The target was a carbohydrate binding module family 25 domain-containing protein from Bacillota.

Target sequence: MHYETHEVPVKVKPMPITYGERVTVLYNGILGQNPGEEVYVHTGYGRNDNWRMVKDIKMEKTRSGWEASFTVTDDSRLNMCFKDNHNRWDNNYGKNWSFEVHNGELGI

Starting nanobody, numbered sequentially along the chain: EVQLVESGGGLVQPGGSLTLSCAASGFTVSDYLMAWYRQAPGKKRELVAGIFPPGNKNYADSVKGRFTISRDNAKNSVYLQMNSLRAEDTAVYYCAASEDSDLDNLDDFYWGQGTLVTVSS

Co-folded model of the target and the binder:
């Protein structure tokens, strides 16, 4: 059972995240609140102290918030934070957002 | 105008340590992707380490666990701490800065003059 008393600023679907499959990131944090702003998700894989394959992906504004979809290309943790077109960053107070990536097919 | 000035290179024995420094002017280091690249004779320039504006870092596999990139925003400087040095780390090391968050687009980087690191017995 999941209790939620506050809106969560970042969601990733589907959960669990599986290596090799597409995910969609939904962002409703502090950036992108005004007309004409652009938001990008800044992604990388691995430990919080070493992000591999770092990439900025432009997000699209939808009814549900800012969205981006991409294929998960590494089987380690997926890390992200967000930036806008005014060099402002939302990195969750320095913690970022980090999600496990599952390899689903072990031992075969 | 953007300027990057490296220092700290020199001759060191295998297993030794060295700290490289990069003093930046004309921009704020915390607004840029800052990186160290290196080039050995006859080889292509290769990424060593990068630090992005929000503070996340990237390392080449060959230096992971041995080298640490850091920055000091008050001094507008970037550092590379190199530990457990090996002969294959011998190269000219370059400080680099980019307005973009793209380590693969070398044409958009500003480059320093380079500082030579030699690892030899």

Binding was never measured, and every structure and effect described here came from a structure prediction model.

The first mutant carried P54L in the binder's CDR2, where proline had rested against target residues C81, W89 and N91. Predicted binding was much weaker, and the model could not place the nanobody with confidence. Proline's compact ring probably both fitted this patch and held the loop in shape, which a longer, more flexible leucine would struggle to do.

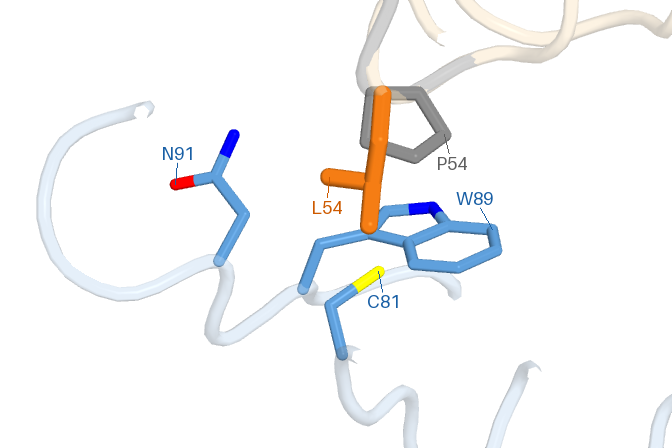
P54L overlaid on the earlier design's pose, with the old side chain gray, the new one orange, and target residues C81, W89 and N91 blue. Here and below, any dashes link polar atoms that lie close in one sampled model; the description keeps to bonds found in a majority of the models.

In CDR3, S101R replaced a serine that had hydrogen bonded to the target's D56 and K83. This was predicted to diminish binding sharply. No reliable complex emerged. Although arginine could in principle pair with D56, its positive charge may have been unwelcome beside K83.

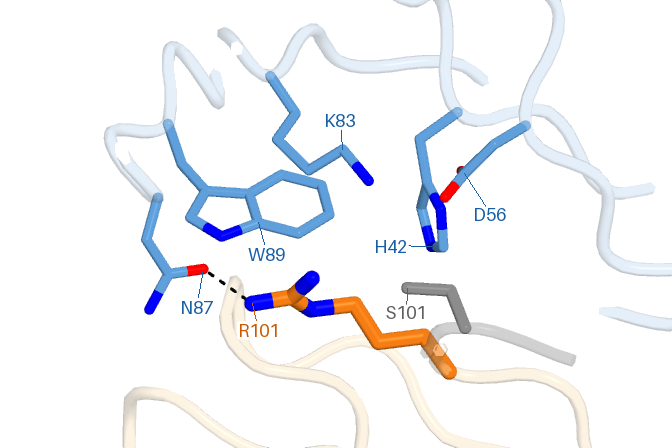
S101R with target residues H42, D56, K83, N87 and W89.

S101N exchanged the same serine, the partner of target D56 and K83, for a neutral amide. Predicted binding was stronger, and this mutant became the parent sequence. Asparagine gave up the bond to K83 but kept one to D56, and it lay against the target's H42, D56 and W89. The gain plausibly came from adding close packing while preserving a polar link.

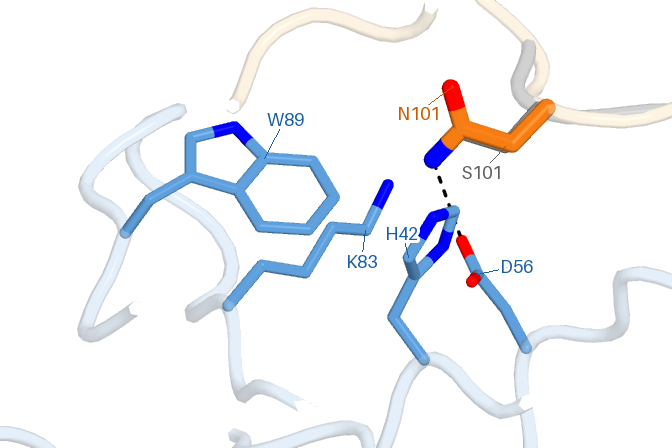
S101N with target residues H42, D56, K83 and W89.

Binder N56, in CDR2, had hydrogen bonded to target H42 and leaned on target W51 before the replacement N56I. The mutant was predicted to bind far more weakly, and its position on the target was uncertain. Isoleucine's branched hydrocarbon side chain cannot form a hydrogen bond, which probably contributed.

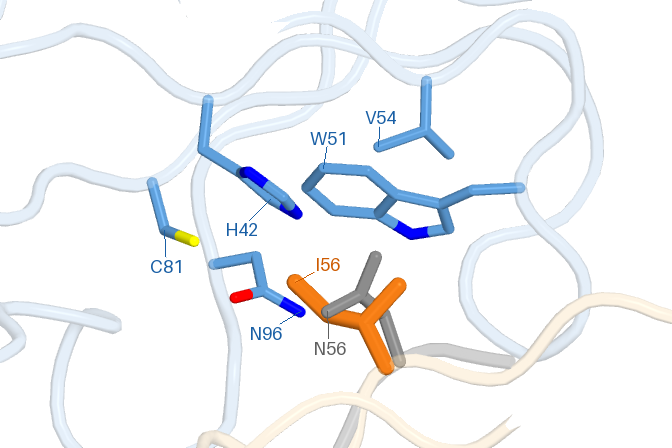
N56I with target residues H42, W51, V54, C81 and N96.

P54W put an indole in place of the binder proline, which in the parent sequence touched target C81, W89 and N91 and bonded to N91 through its backbone. Predicted binding fell steeply. The model found no convincing arrangement of the two chains. As with leucine, extra bulk or loss of the ring's backbone constraint could have been responsible.

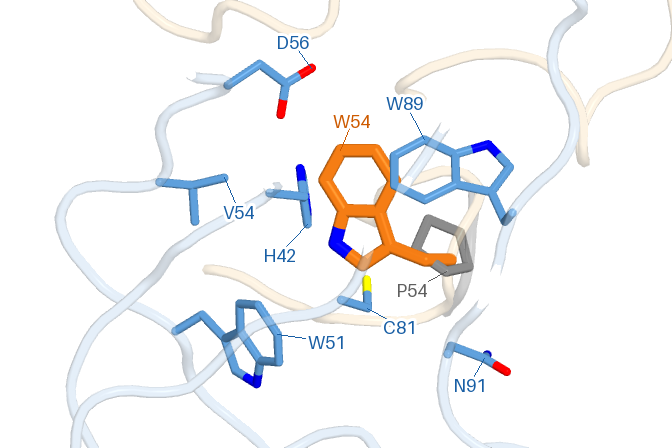
P54W overlaid on the earlier design's pose, with target residues H42, W51, V54, D56, C81, W89 and N91.

The next mutant, N101K, altered the CDR3 asparagine that contacted target H42, D56 and W89 and hydrogen bonded to D56. Much weaker binding was predicted, with no dependable placement of the nanobody. Together with arginine, lysine suggested that a long, positively charged side chain was a poor neighbor for target K83.

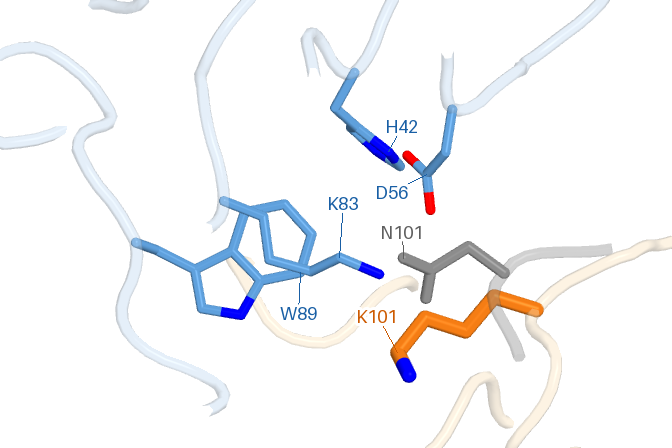
N101K with target residues H42, D56, K83 and W89.

K57H changed a CDR2 residue whose contact was a main-chain hydrogen bond to the backbone of target W51. The replacement was predicted to diminish binding. Histidine retained that bond, so the contacts did not explain the decline.

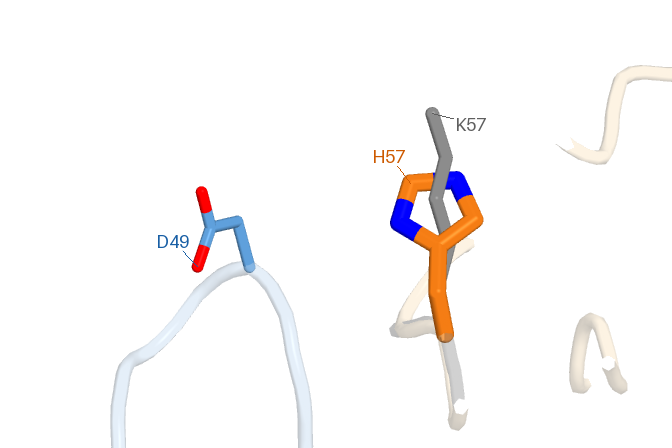
K57H with target residue D49.

Binder Y59 had lain against target N50 and hydrogen bonded to it through the main chain, and Y59G removed its side chain. Predicted binding was weaker. The backbone bond survived, but the packing against N50 disappeared, as did the contact between binder P54 and target C81. The tyrosine may therefore have helped seat CDR2 as a whole.

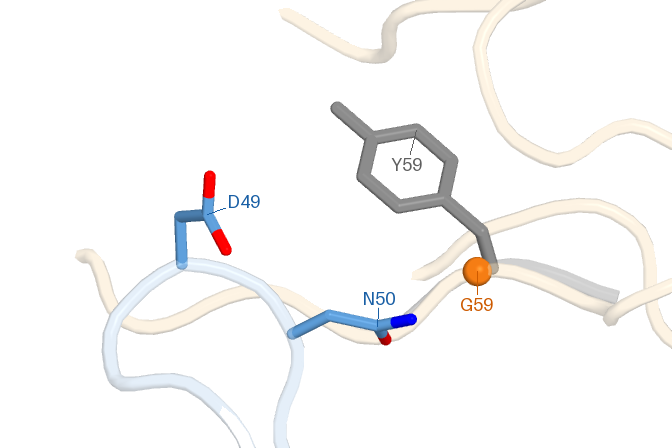
Y59G with target residues D49 and N50.

With N56S, a shorter polar side chain replaced the binder asparagine that bonded to target H42 and touched target W51. The model predicted a large loss of binding and gave no trustworthy complex. Polarity alone seemed insufficient, perhaps because serine was too short to engage both residues.

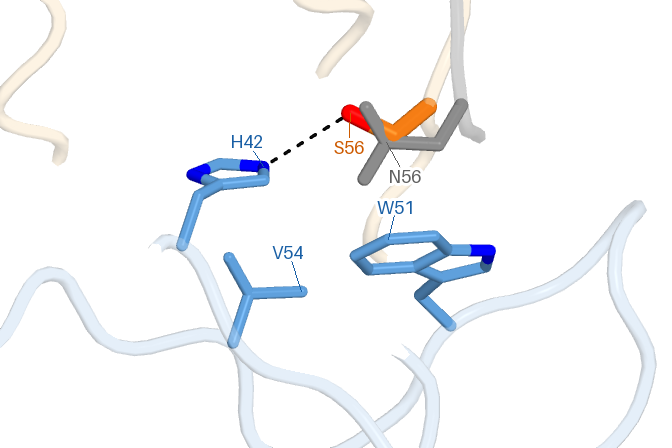
N56S with target residues H42, W51 and V54.

P53V replaced the CDR2 proline that sat against target W89. Binding was predicted to be far weaker. Valine still touched W89, but binder N101 lost its packing against target H42 and D56 and its hydrogen bond to D56. This proline probably maintained a geometry that let CDR2 and CDR3 meet the target together.

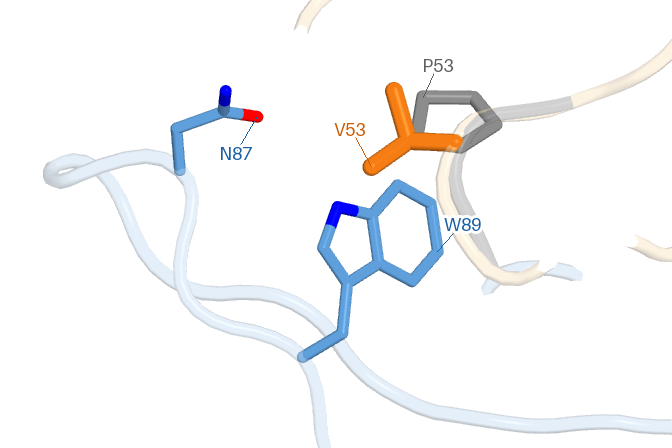
P53V with target residues N87 and W89.

N56H introduced an imidazole where the binder's amide had engaged target H42 and W51. It was predicted to diminish binding greatly. Histidine kept the hydrogen bond to H42 and touched both residues, yet binder P54 parted from target C81, and binder N101 lost its contact with H42 and its bond to target D56. The larger ring appeared to satisfy its own partners at the expense of its neighbors.

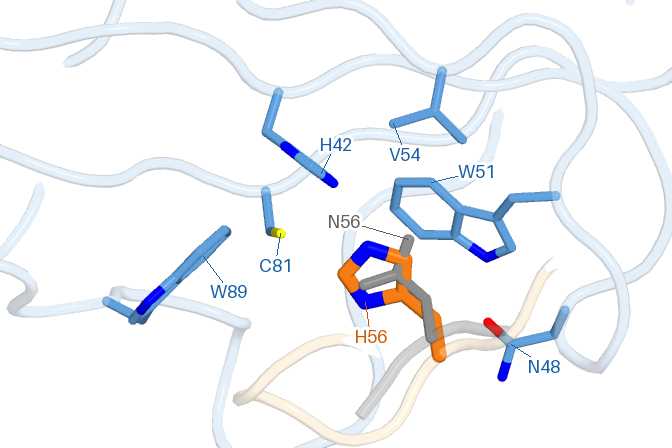
N56H with target residues H42, N48, W51, V54, C81 and W89.

In N101W, tryptophan took over from the CDR3 asparagine that lay against target H42, D56 and W89 and bonded to D56. Predicted binding was essentially unchanged, and the parent sequence kept asparagine. Tryptophan contacted the target's H42, K83 and W89 but no longer D56. Its broad surface may have compensated for the missing hydrogen bond.

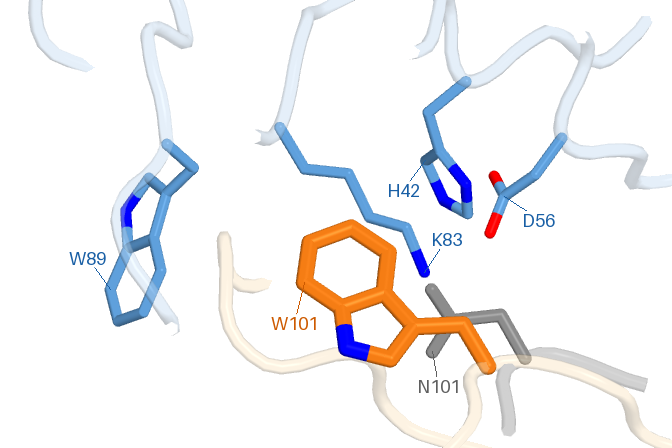
N101W with target residues H42, D56, K83 and W89.

N101Y placed a different aromatic group at that binder position, again replacing the asparagine beside target H42, D56 and W89. This time predicted binding dropped sharply, and no binding geometry could be assigned with confidence. Since tryptophan had been tolerated, size alone could not account for the result, and the cause remained unclear.

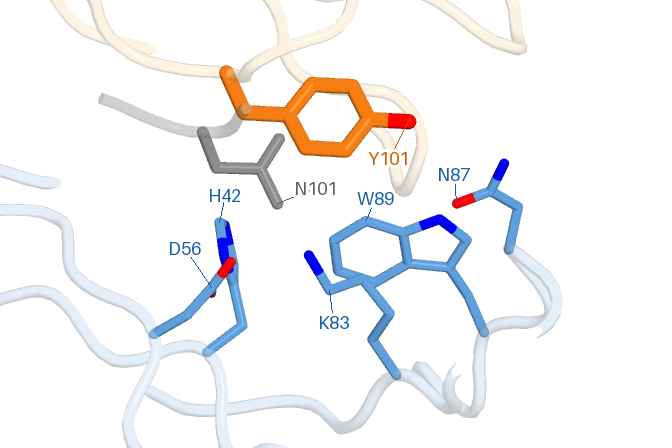
N101Y with target residues H42, D56, K83, N87 and W89.

Back in CDR2, N58G removed a side chain that had hydrogen bonded to the backbone of target W51. The predicted interaction was much weaker. Glycine only grazed target N50 and W51. Binder P54 also lost its contact with target C81 and its backbone bond to target N91, while binder N101 separated from target H42. Losing an anchor and gaining flexibility probably loosened the wider interface.

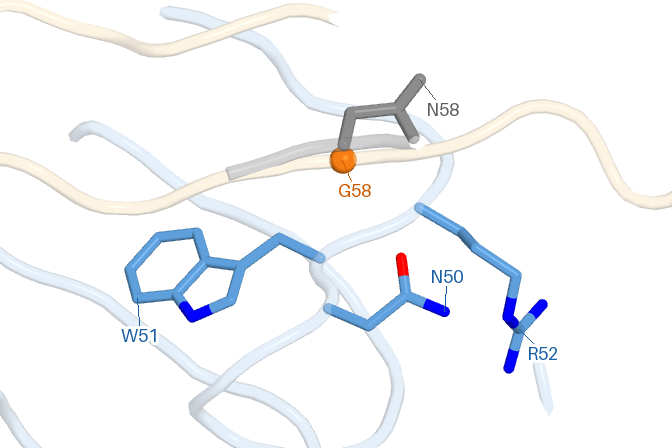
N58G with target residues N50, W51 and R52.

N58S substituted a small hydroxyl side chain for the same asparagine, the binder's partner for the target W51 backbone. It was predicted to boost binding, and it joined S101N in the parent sequence. Serine preserved the hydrogen bond. A shorter side chain may have made that bond with less strain, although the contacts themselves did not reveal the advantage.

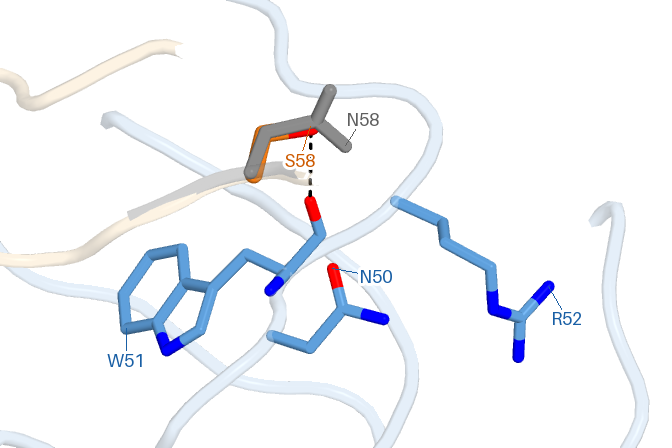
N58S with target residues N50, W51 and R52.

D108L swapped an acidic CDR3 residue, which had no consistent contact with the target, for a hydrophobic one. Predicted binding stayed about the same, and the replacement was not carried forward. Leucine made no lasting contact either, as would be expected of a position outside the interface.

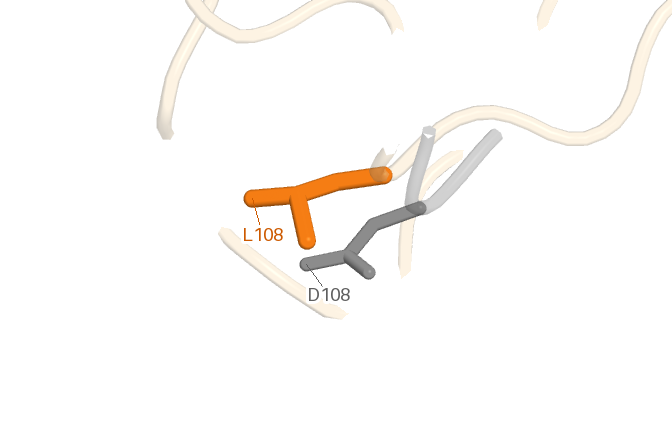
D108L, with no target residue near enough to be drawn.

N56I was then made in the parent sequence that included S58, where binder N56 still bonded to target H42 and touched target W51. Once again, predicted binding was far weaker. Isoleucine stayed against W51 but lacked the bond to H42, and binder N101 lost its contacts with target H42 and D56. A new backbone hydrogen bond from binder D31 to target N87 did not compensate, and may have reflected a shift in how the nanobody sat.

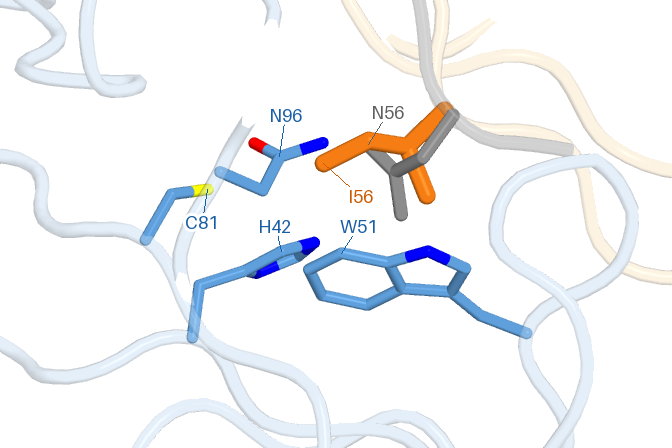
N56I with target residues H42, W51, C81 and N96.

N101D gave a negative charge to the binder residue that, in this parent sequence, touched target H42 and D56 and hydrogen bonded to D56. The replacement was predicted to diminish binding. Aspartate lay against target H42 and W89 and formed a salt bridge with target K83, but it also came close to the like charge of D56. That repulsion and the lost hydrogen bond probably outweighed the new ion pair.

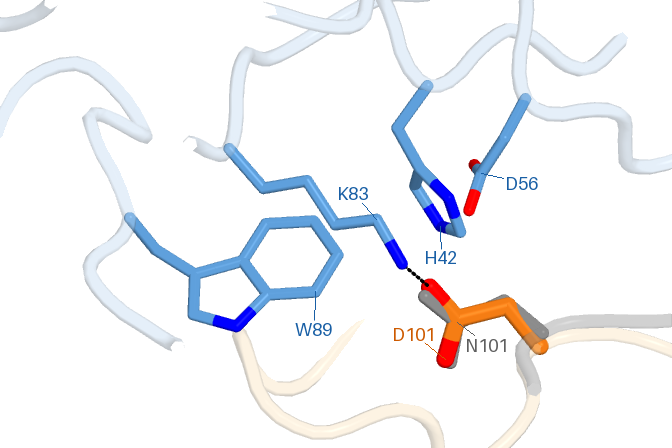
N101D with target residues H42, D56, K83 and W89.

The best design overall combined S101N and N58S. Its interface was modelled with confidence, and its predicted binding was much stronger than that of the starting nanobody.

Final sequence: EVQLVESGGGLVQPGGSLTLSCAASGFTVSDYLMAWYRQAPGKKRELVAGIFPPGNKSYADSVKGRFTISRDNAKNSVYLQMNSLRAEDTAVYYCAASEDNDLDNLDDFYWGQGTLVTVSS

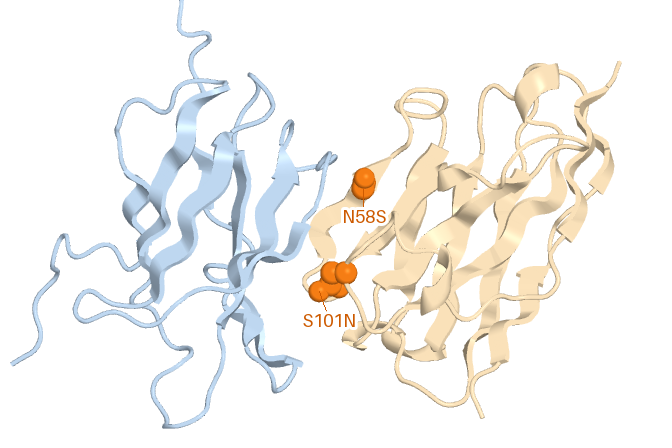
The whole final complex, with the target pale blue, the binder pale orange, and the side chains introduced by N58S and S101N as orange spheres.

The predictions favored a binder whose CDR2 carried most of the interface. Binder F52 lay against target H42 and V54, though it was never varied. Prolines were preferred at binder positions 53 and 54, against the target patch formed by C81, W89 and N91. Position 56 was best served by asparagine, which bonded to target H42 and touched target W51 without disturbing neighboring contacts. Position 58 favored a small side chain able to hydrogen bond to the W51 backbone, with serine ahead of asparagine. Binder K57 and Y59 made main-chain bonds to target W51 and N50 respectively, and each did better than the only alternative tried.

In CDR3, the predictions favored neutral asparagine at position 101, near the target's oppositely charged D56 and K83, with tryptophan a comparable option. They argued against arginine, lysine, aspartate or tyrosine there, against glycine at binder positions 58 and 59, and against exchanging the prolines for larger hydrophobic residues or N56 for isoleucine, serine or histidine. Keeping a local contact was not enough: the favored side chains also left binder P54 and N101 seated against the target.